A binder for this site on the flagellar protein FliT, from Halomonas, faced a mixed chemical surface. Its helices displayed leucines, valines and aromatic rings among arginines and glutamates, so covering the greasy patches also meant accommodating the charges beside them.

Target sequence: MTADAPSPQDVVAGYEALLLQTRRMLEATDRQEWETLVSYESDYVLQTRRLRRLDETVPLTDAHRRRKAELIEHILENNLRVRDRLVVRRDELGELIGTTRRQRNLSRAYGVQPVSTAHLHTPTSDDTSHT

Starting binder, 91 residues: MTKEEILKKVEKLSKKLKKIKKEVEKVKAKDKEPKLILQMIIVALQTIILIILMKPVTEKDLKDIEKYFKEINENFEILEKYLKEAKEEQN

Folding the sequences together gives this model.
């Protein structure tokens, strides 16, 4: 006699878990821990799919709808910040990939090791994510 | 554009993402760069879904959603270029 019907609390908990995940993703971008960020991909996708299914099927009270809206606003804010940082990293990688391919072609021709250039040696310590 | 039309487009792009993700995993073992671009696409798709779930879709929301679809397509182009170049290096 197992009752496993989803509840409004399950919907809100799903958004709370998603917010926590977006905070972890944002922290990973702050620390430039790109492998850690990539490792969160499966959890983020699964949480989103589950949450959409729950949200489509579970009627919410006015109180839960207000809480949901509040959570989504914070999740969207974190998604935008993660997106902005990923854009910067993508542009950096576009430059690095071009340089690396050029160095790799020279290494094949001459048998020398690639030389890293210095544009990665000046990381910023500024954290201005207050808004 | 209706909520249903937007969700259909999200579903189509999500299927494309699954295909390209598998190809990225096959071709590249050590680089994380294509996976970061995959993450951008995932975040953009999720953002579109959340906008629709949160509130009625306004004209401003439609413009934002179109911008995210454009961004998603641009990132797919970057991944497709990467995969093409990776295949050429295997030859």
């Amino acid at each position: 006699m197992t009752a496993d019907a989803p509840s409004p609390q399950d919907v809100v908990a799903g958004y709370e878990a998603l917010l926590l995940q977006t905070r972890r993703m944002l922290e990973a971008t702050d620390r430039q821990e790109w492998e850690t960020l990539v490792s969160y991909e499966s959890d983020y996708v699964l949480q989103t799919r589950r949450l959409r299914r729950l949200d489509e099927t579970v009627p919410l009270t006015d109180a839960h709808r207000r809480r949901k809206a509040e959570l989504i606003e914070h999740i969207l804010e974190n998604n935008l910040r993660v997106r902005d940082r990923l854009v910067v990293r993508r542009d950096e990688l576009g430059e690095l990939i071009g340089t690396t391919r050029r160095q790799r072609n020279l290494s094949r021709a001459y048998g020398v090791q690639p030389v890293s250039t210095a544009h990665l040696h000046t990381p910023t310590s500024d954290d201005t994510s207050h808004t | 554009m209706t909520k249903e039309e937007i969700l259909k487009k999200v579903e189509k792009l999500s299927k494309k993402l699954k295909k390209i993700k598998k190809e990225v995993e096959k071709v590249k073992a050590k680089d994380k760069e294509p996976k970061l671009i995959l993450q951008m696409i995932i975040v953009a798709l999720q953002t579109i879904i959340l906008i629709i779930l949160m509130k009625p879709v306004t004209e401003k929301d439609l413009k934002d959603i179109e911008k995210y679809f454009k961004e998603i397509n641009e990132n797919f182009e970057i991944l497709e270029k990467y995969l093409k170049e990776a295949k050429e290096e295997q030859n």

The binder's second helix supplied most of the initial interface, flanked by helices 1 and 3. All structures and outcomes here were computed predictions, not measurements. Each variant was built on and compared with the template, meaning the best design up to that point. Replacements always refer to the binder.

## Variant 1: E71->Q

Per the model, binding after E71->Q fell far below that of the template. E71, on helix 3, had formed a salt bridge with target R83, which the neutral glutamine only grazed. Binder Y68 gained a hydrogen bond to R83, but this apparently could not substitute for the charge pair.

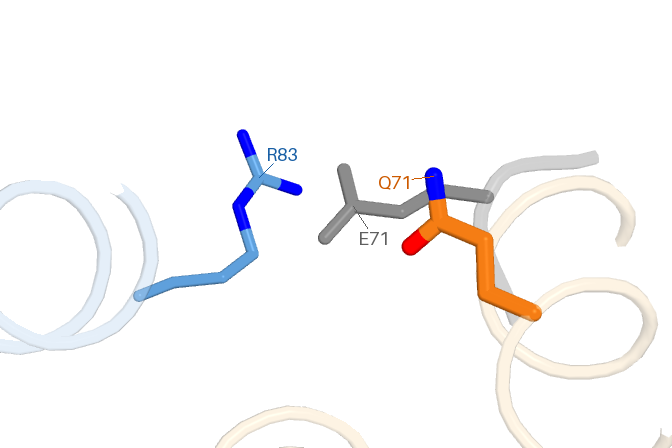
E71->Q beside target R83, with the old side chain in gray, the new one in orange and target residues in blue. Throughout, dashed lines are the polar contacts of just the one model drawn; the text counts only contacts that most of the models share.

## Variant 2: Q46->L

The Q46->L variant was predicted to be a much weaker binder than the template. Q46, on helix 2, had rested against target Y44 and T48 and hydrogen-bonded to the threonine. Leucine kept only Y44, and the binder shifted, suggesting that the hold on T48 helped to seat the helix.

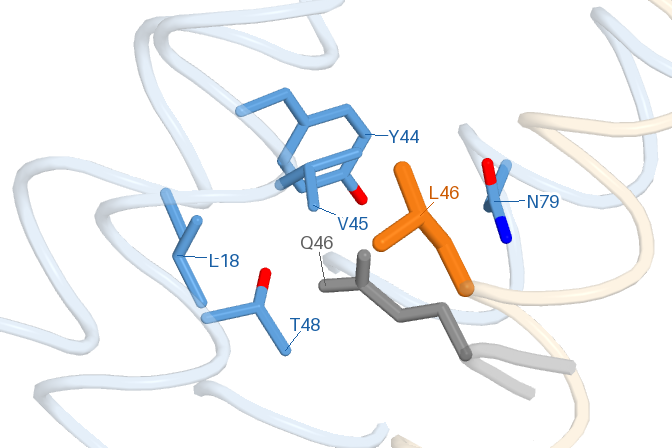
Q46->L with target Y44, V45 and T48.

## Variant 3: M54->F and E71->V

Together, M54->F and E71->V presumably made the binder far inferior to the template. M54, on helix 2, had touched target I72, while E71 had paired with target R83. The variant could not be placed reliably on the target. Valine cannot form a salt bridge, which may have been enough to explain this, so the phenylalanine's own effect remained unknown.

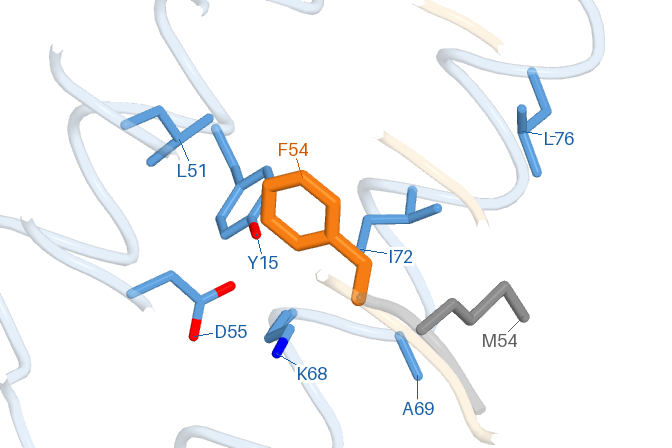
M54->F, laid onto the earlier design's pose, near target K68, A69 and I72.

## Variant 4: L53->N

With L53->N, predicted binding was down against the template. L53, on helix 2, had made a backbone hydrogen bond to target K68, whereas asparagine leaned on target R52 instead. Since asparagine has the same backbone groups, the side chain may have mattered by positioning this part of the helix.

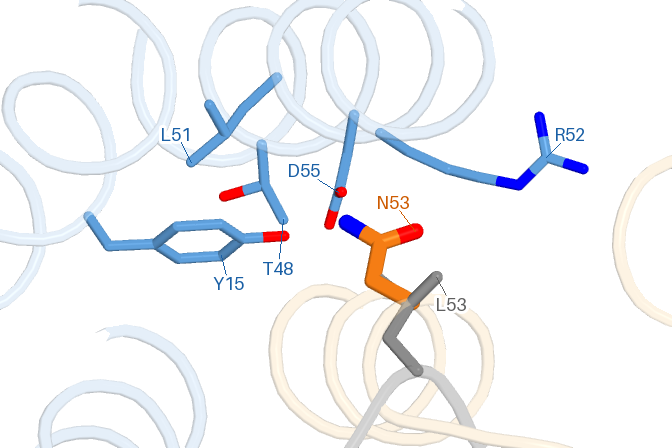
L53->N with target L51, R52 and D55.

## Variant 5: K35->Y and E71->Q

Relative to the template, the variant with K35->Y and E71->Q probably bound far worse. On helix 2, tyrosine exchanged the lysine's contact with target V38 for target W34 and E35, and the binder moved. Q71 had no steady partner. E71->Q had already been costly alone, so the tyrosine offered no rescue but could not be blamed.

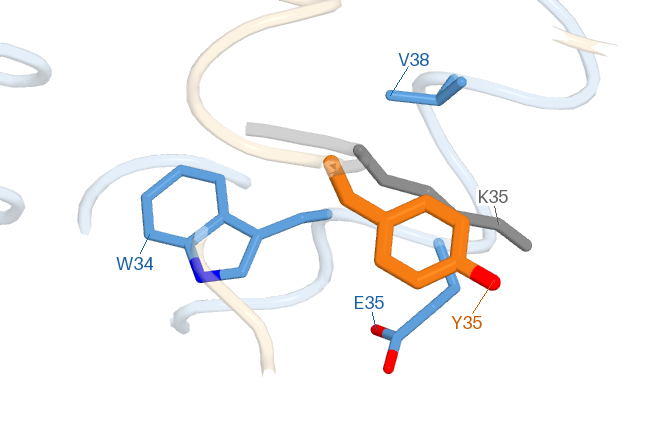
K35->Y near target W34, E35 and V38, with the old binder laid onto the new pose.

## Variant 6: Q46->I

Per the model, Q46->I probably enhanced recognition of the target. Isoleucine gave up the hydrogen bond to target T48 yet stayed against that residue and Y44, and also reached target V45. Binder I51 gained contact with target L76. Because leucine had fared so differently, shape seemed decisive: isoleucine branches nearer the backbone, which may have suited this patch. This variant became the template.

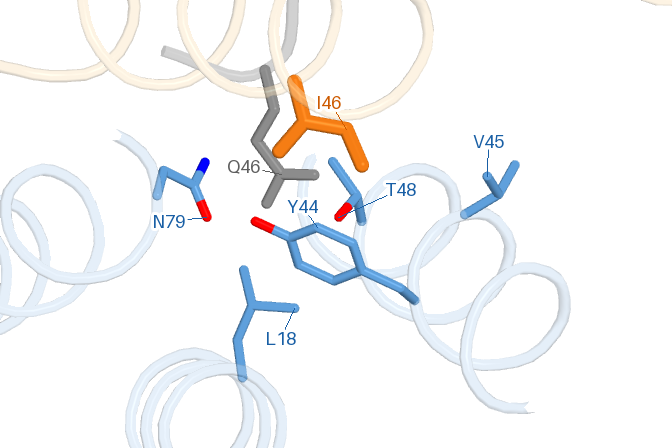
Q46->I with target Y44, V45 and T48.

## Variant 7: E71->K

Modelled binding dropped sharply from the template's level after E71->K. No dependable arrangement of the complex emerged, leaving no new contacts to interpret. A positive lysine in place of the glutamate would be expected to repel target R83, its former salt-bridge partner.

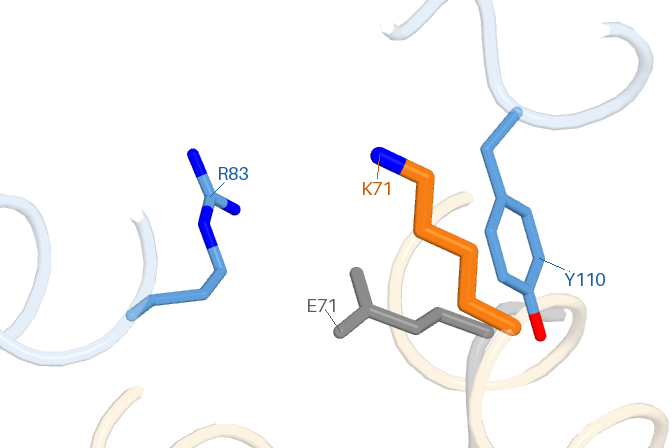
E71->K with target R83 and Y110.

## Variant 8: M54->N

The M54->N variant was about equal to the template in predicted binding. Methionine had lain against target I72 and E73. Asparagine merely brushed target Y15, L18, I72, I75 and L76, with the binder docked differently. The tie therefore did not show that the two side chains did the same job, and M54 was kept.

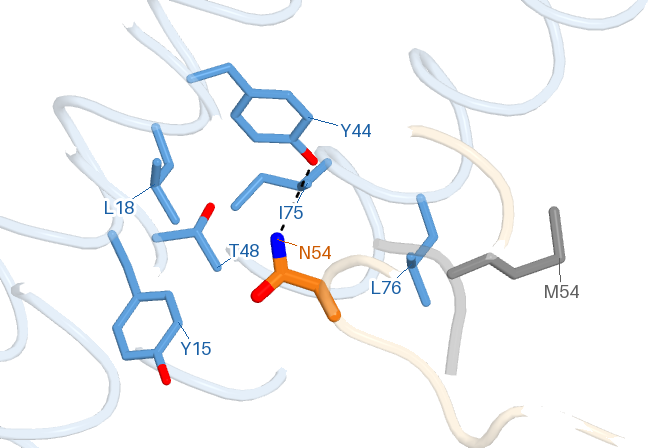
M54->N near target Y15, L18, I75 and L76, with the old binder laid onto the new pose.

## Variant 9: Y68->R

Y68->R presumably left the binder far behind the template in binding. The tyrosine, on helix 3, had covered target L80, and with arginine the binder's placement became uncertain. Likely causes were the loss of a ring against that leucine and the arrival of a positive charge near target R83.

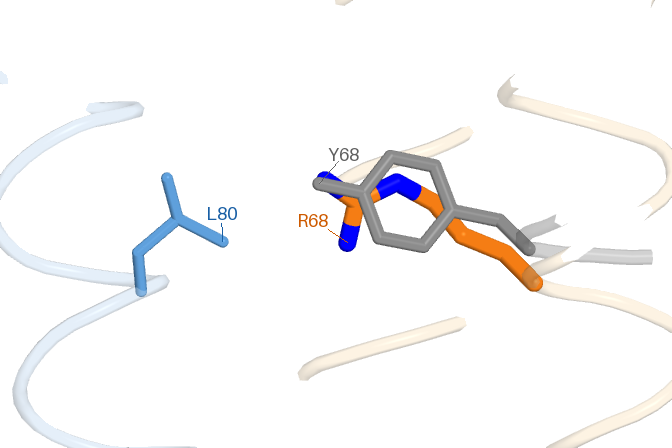
Y68->R beside target L80.

## Variant 10: L7->E

L7->E brought predicted binding up against the template. L7, on helix 1, had contacted target R52, while the glutamate sat near the like-charged target E56, so the local contacts did not explain the gain. Elsewhere, binder I42 reached target Y44 and binder L50 reached target L18, hinting at an indirect effect. This variant became the template.

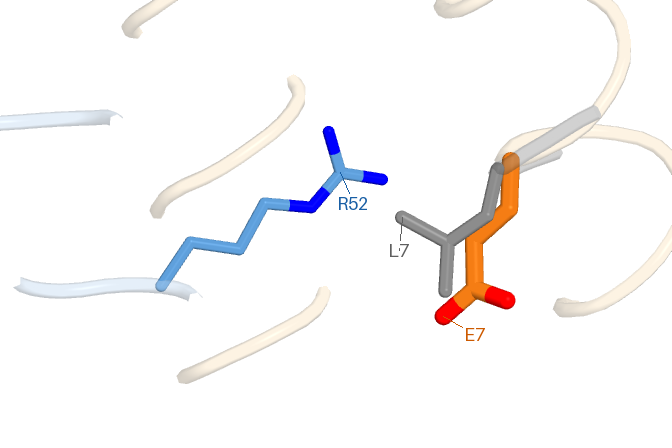
L7->E beside target R52.

## Variant 11: M40->F

The M40->F variant probably bound much worse than the template. On helix 2, methionine had spanned target L86, V87 and R90. Phenylalanine kept L86 and V87 but traded R90 for R83, and the binder shifted, with its I37 also losing R90. The rigid ring seemed a poor fit where a flexible chain had lain.

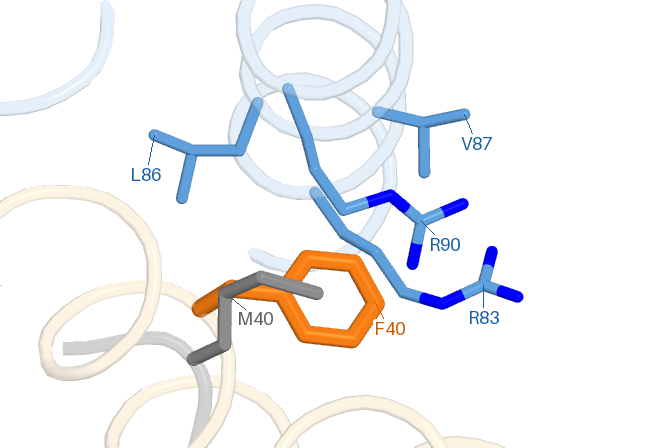
M40->F with target R83, L86, V87 and R90.

## Variant 12: K32->H

Per the model, K32->H probably impaired recognition of the target severely. In this template K32, on helix 2, had formed a salt bridge with target E35, which histidine scarcely reached. Binder I42 and L50 also lost their recently gained contacts. Histidine apparently offered neither a charge pair nor useful packing in its place.

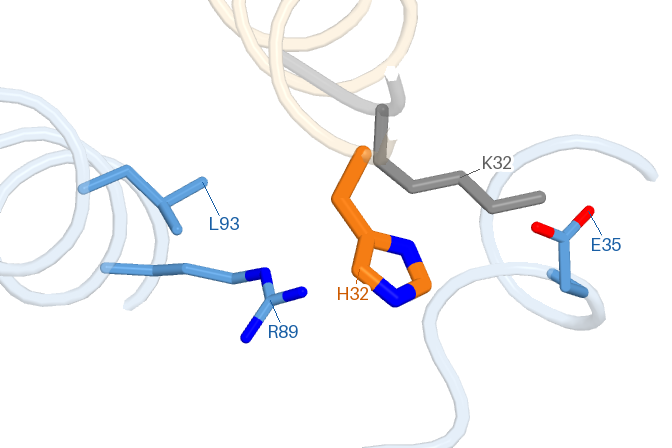
K32->H with target E35, R89 and L93.

## Variant 13: E71->D

After E71->D, computed binding moved downward from the template, though less steeply than with glutamine or lysine. Aspartate preserved the salt bridge with target R83, but binder L36 lost target R89 and binder Q39 lost its hydrogen bond to target E41. The shorter acid may have kept its partner at the expense of helix 2's fit.

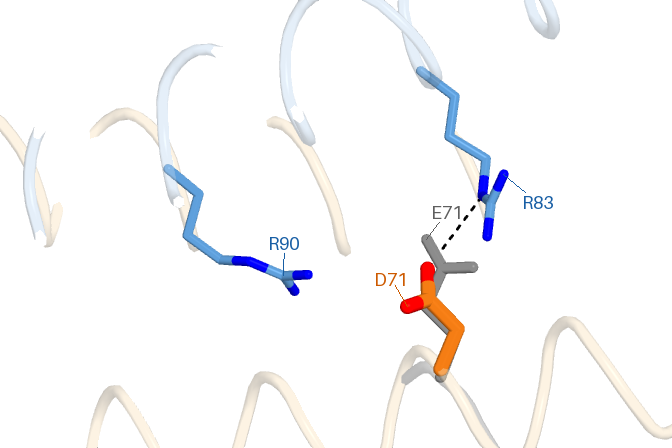
E71->D with target R83 and R90.

## Variant 14: I46->L

The I46->L variant was modelled as a far weaker binder than the template. Leucine again retained target Y44 but not T48, and the binder shifted, losing contacts with target W34, E35 and R90. As these side chains are isomers, the result pointed to branching rather than size or greasiness.

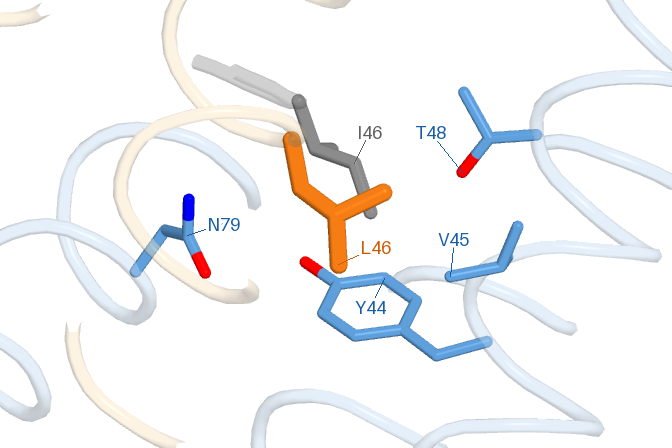
I46->L with target Y44, V45 and T48.

## Variant 15: L36->A

In predicted binding, L36->A made the binder inferior to the template. L36, on helix 2, had nestled among target W34, L86 and R89. Alanine instead met target L96 and I97 in a different docking arrangement, suggesting that a methyl group was too small to anchor the original one.

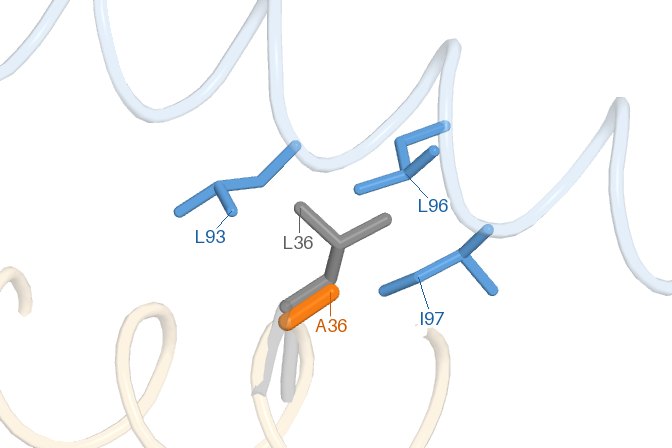
L36->A near target L93, L96 and I97, with the old binder laid onto the new pose.

## Variant 16: K32->I and T47->S

With K32->I and T47->S together, predicted binding was up against the template. Isoleucine exchanged the salt bridge with target E35 for packing against target W34, E35 and V38, so that bridge seemed dispensable when other contacts took over. Serine, on helix 2, kept the threonine's hydrogen bond to target N79. Binder E7 also no longer sat close to target E56. Neither replacement was tested alone, so neither could take the credit, and both were carried forward.

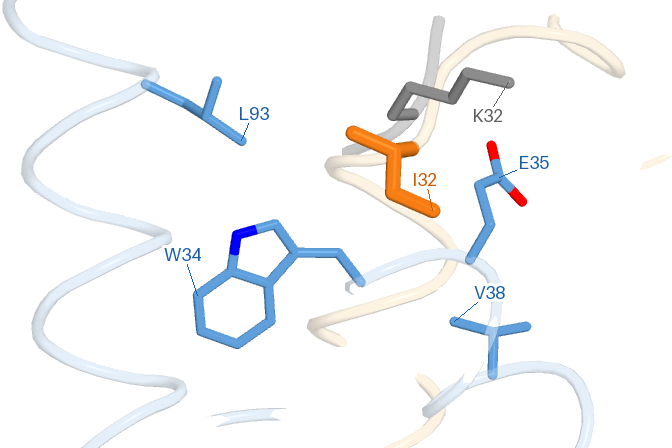
K32->I with target W34, E35 and V38.

## What the predictions favored

The best design combined L7->E, K32->I, Q46->I and T47->S. It was predicted to bind far better than the starting binder, with a confidently modelled interface.

Final sequence: MTKEEIEKKVEKLSKKLKKIKKEVEKVKAKDIEPKLILQMIIVALISIILIILMKPVTEKDLKDIEKYFKEINENFEILEKYLKEAKEEQN

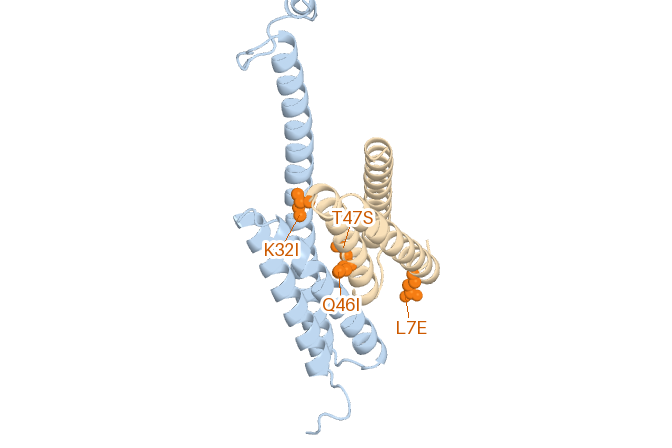
The whole final complex, with the target in pale blue, the binder in pale orange and side chains that differ from the start as orange spheres.

The predictions favored a largely hydrophobic helix 2 with closely matched shapes: leucine at binder position 36 against target W34 and L86, flexible methionine at 40 against target L86 and V87, and isoleucine at 46 against target Y44 and T48. Binder L50 covered the target patch around I72 and L76, while L53 was preferred to asparagine. Isoleucine at 32 and serine at 47, its hydroxyl facing target N79, were supported only as a pair.

On helix 3, the predictions favored an acid at 71 opposite target R83, preferably glutamate, and tyrosine over arginine at 68. Glutamate at 7 was favored without a clear structural reason. The choices to avoid were a neutral or positive residue at 71, leucine at 46, phenylalanine at 40, histidine at 32 and alanine at 36.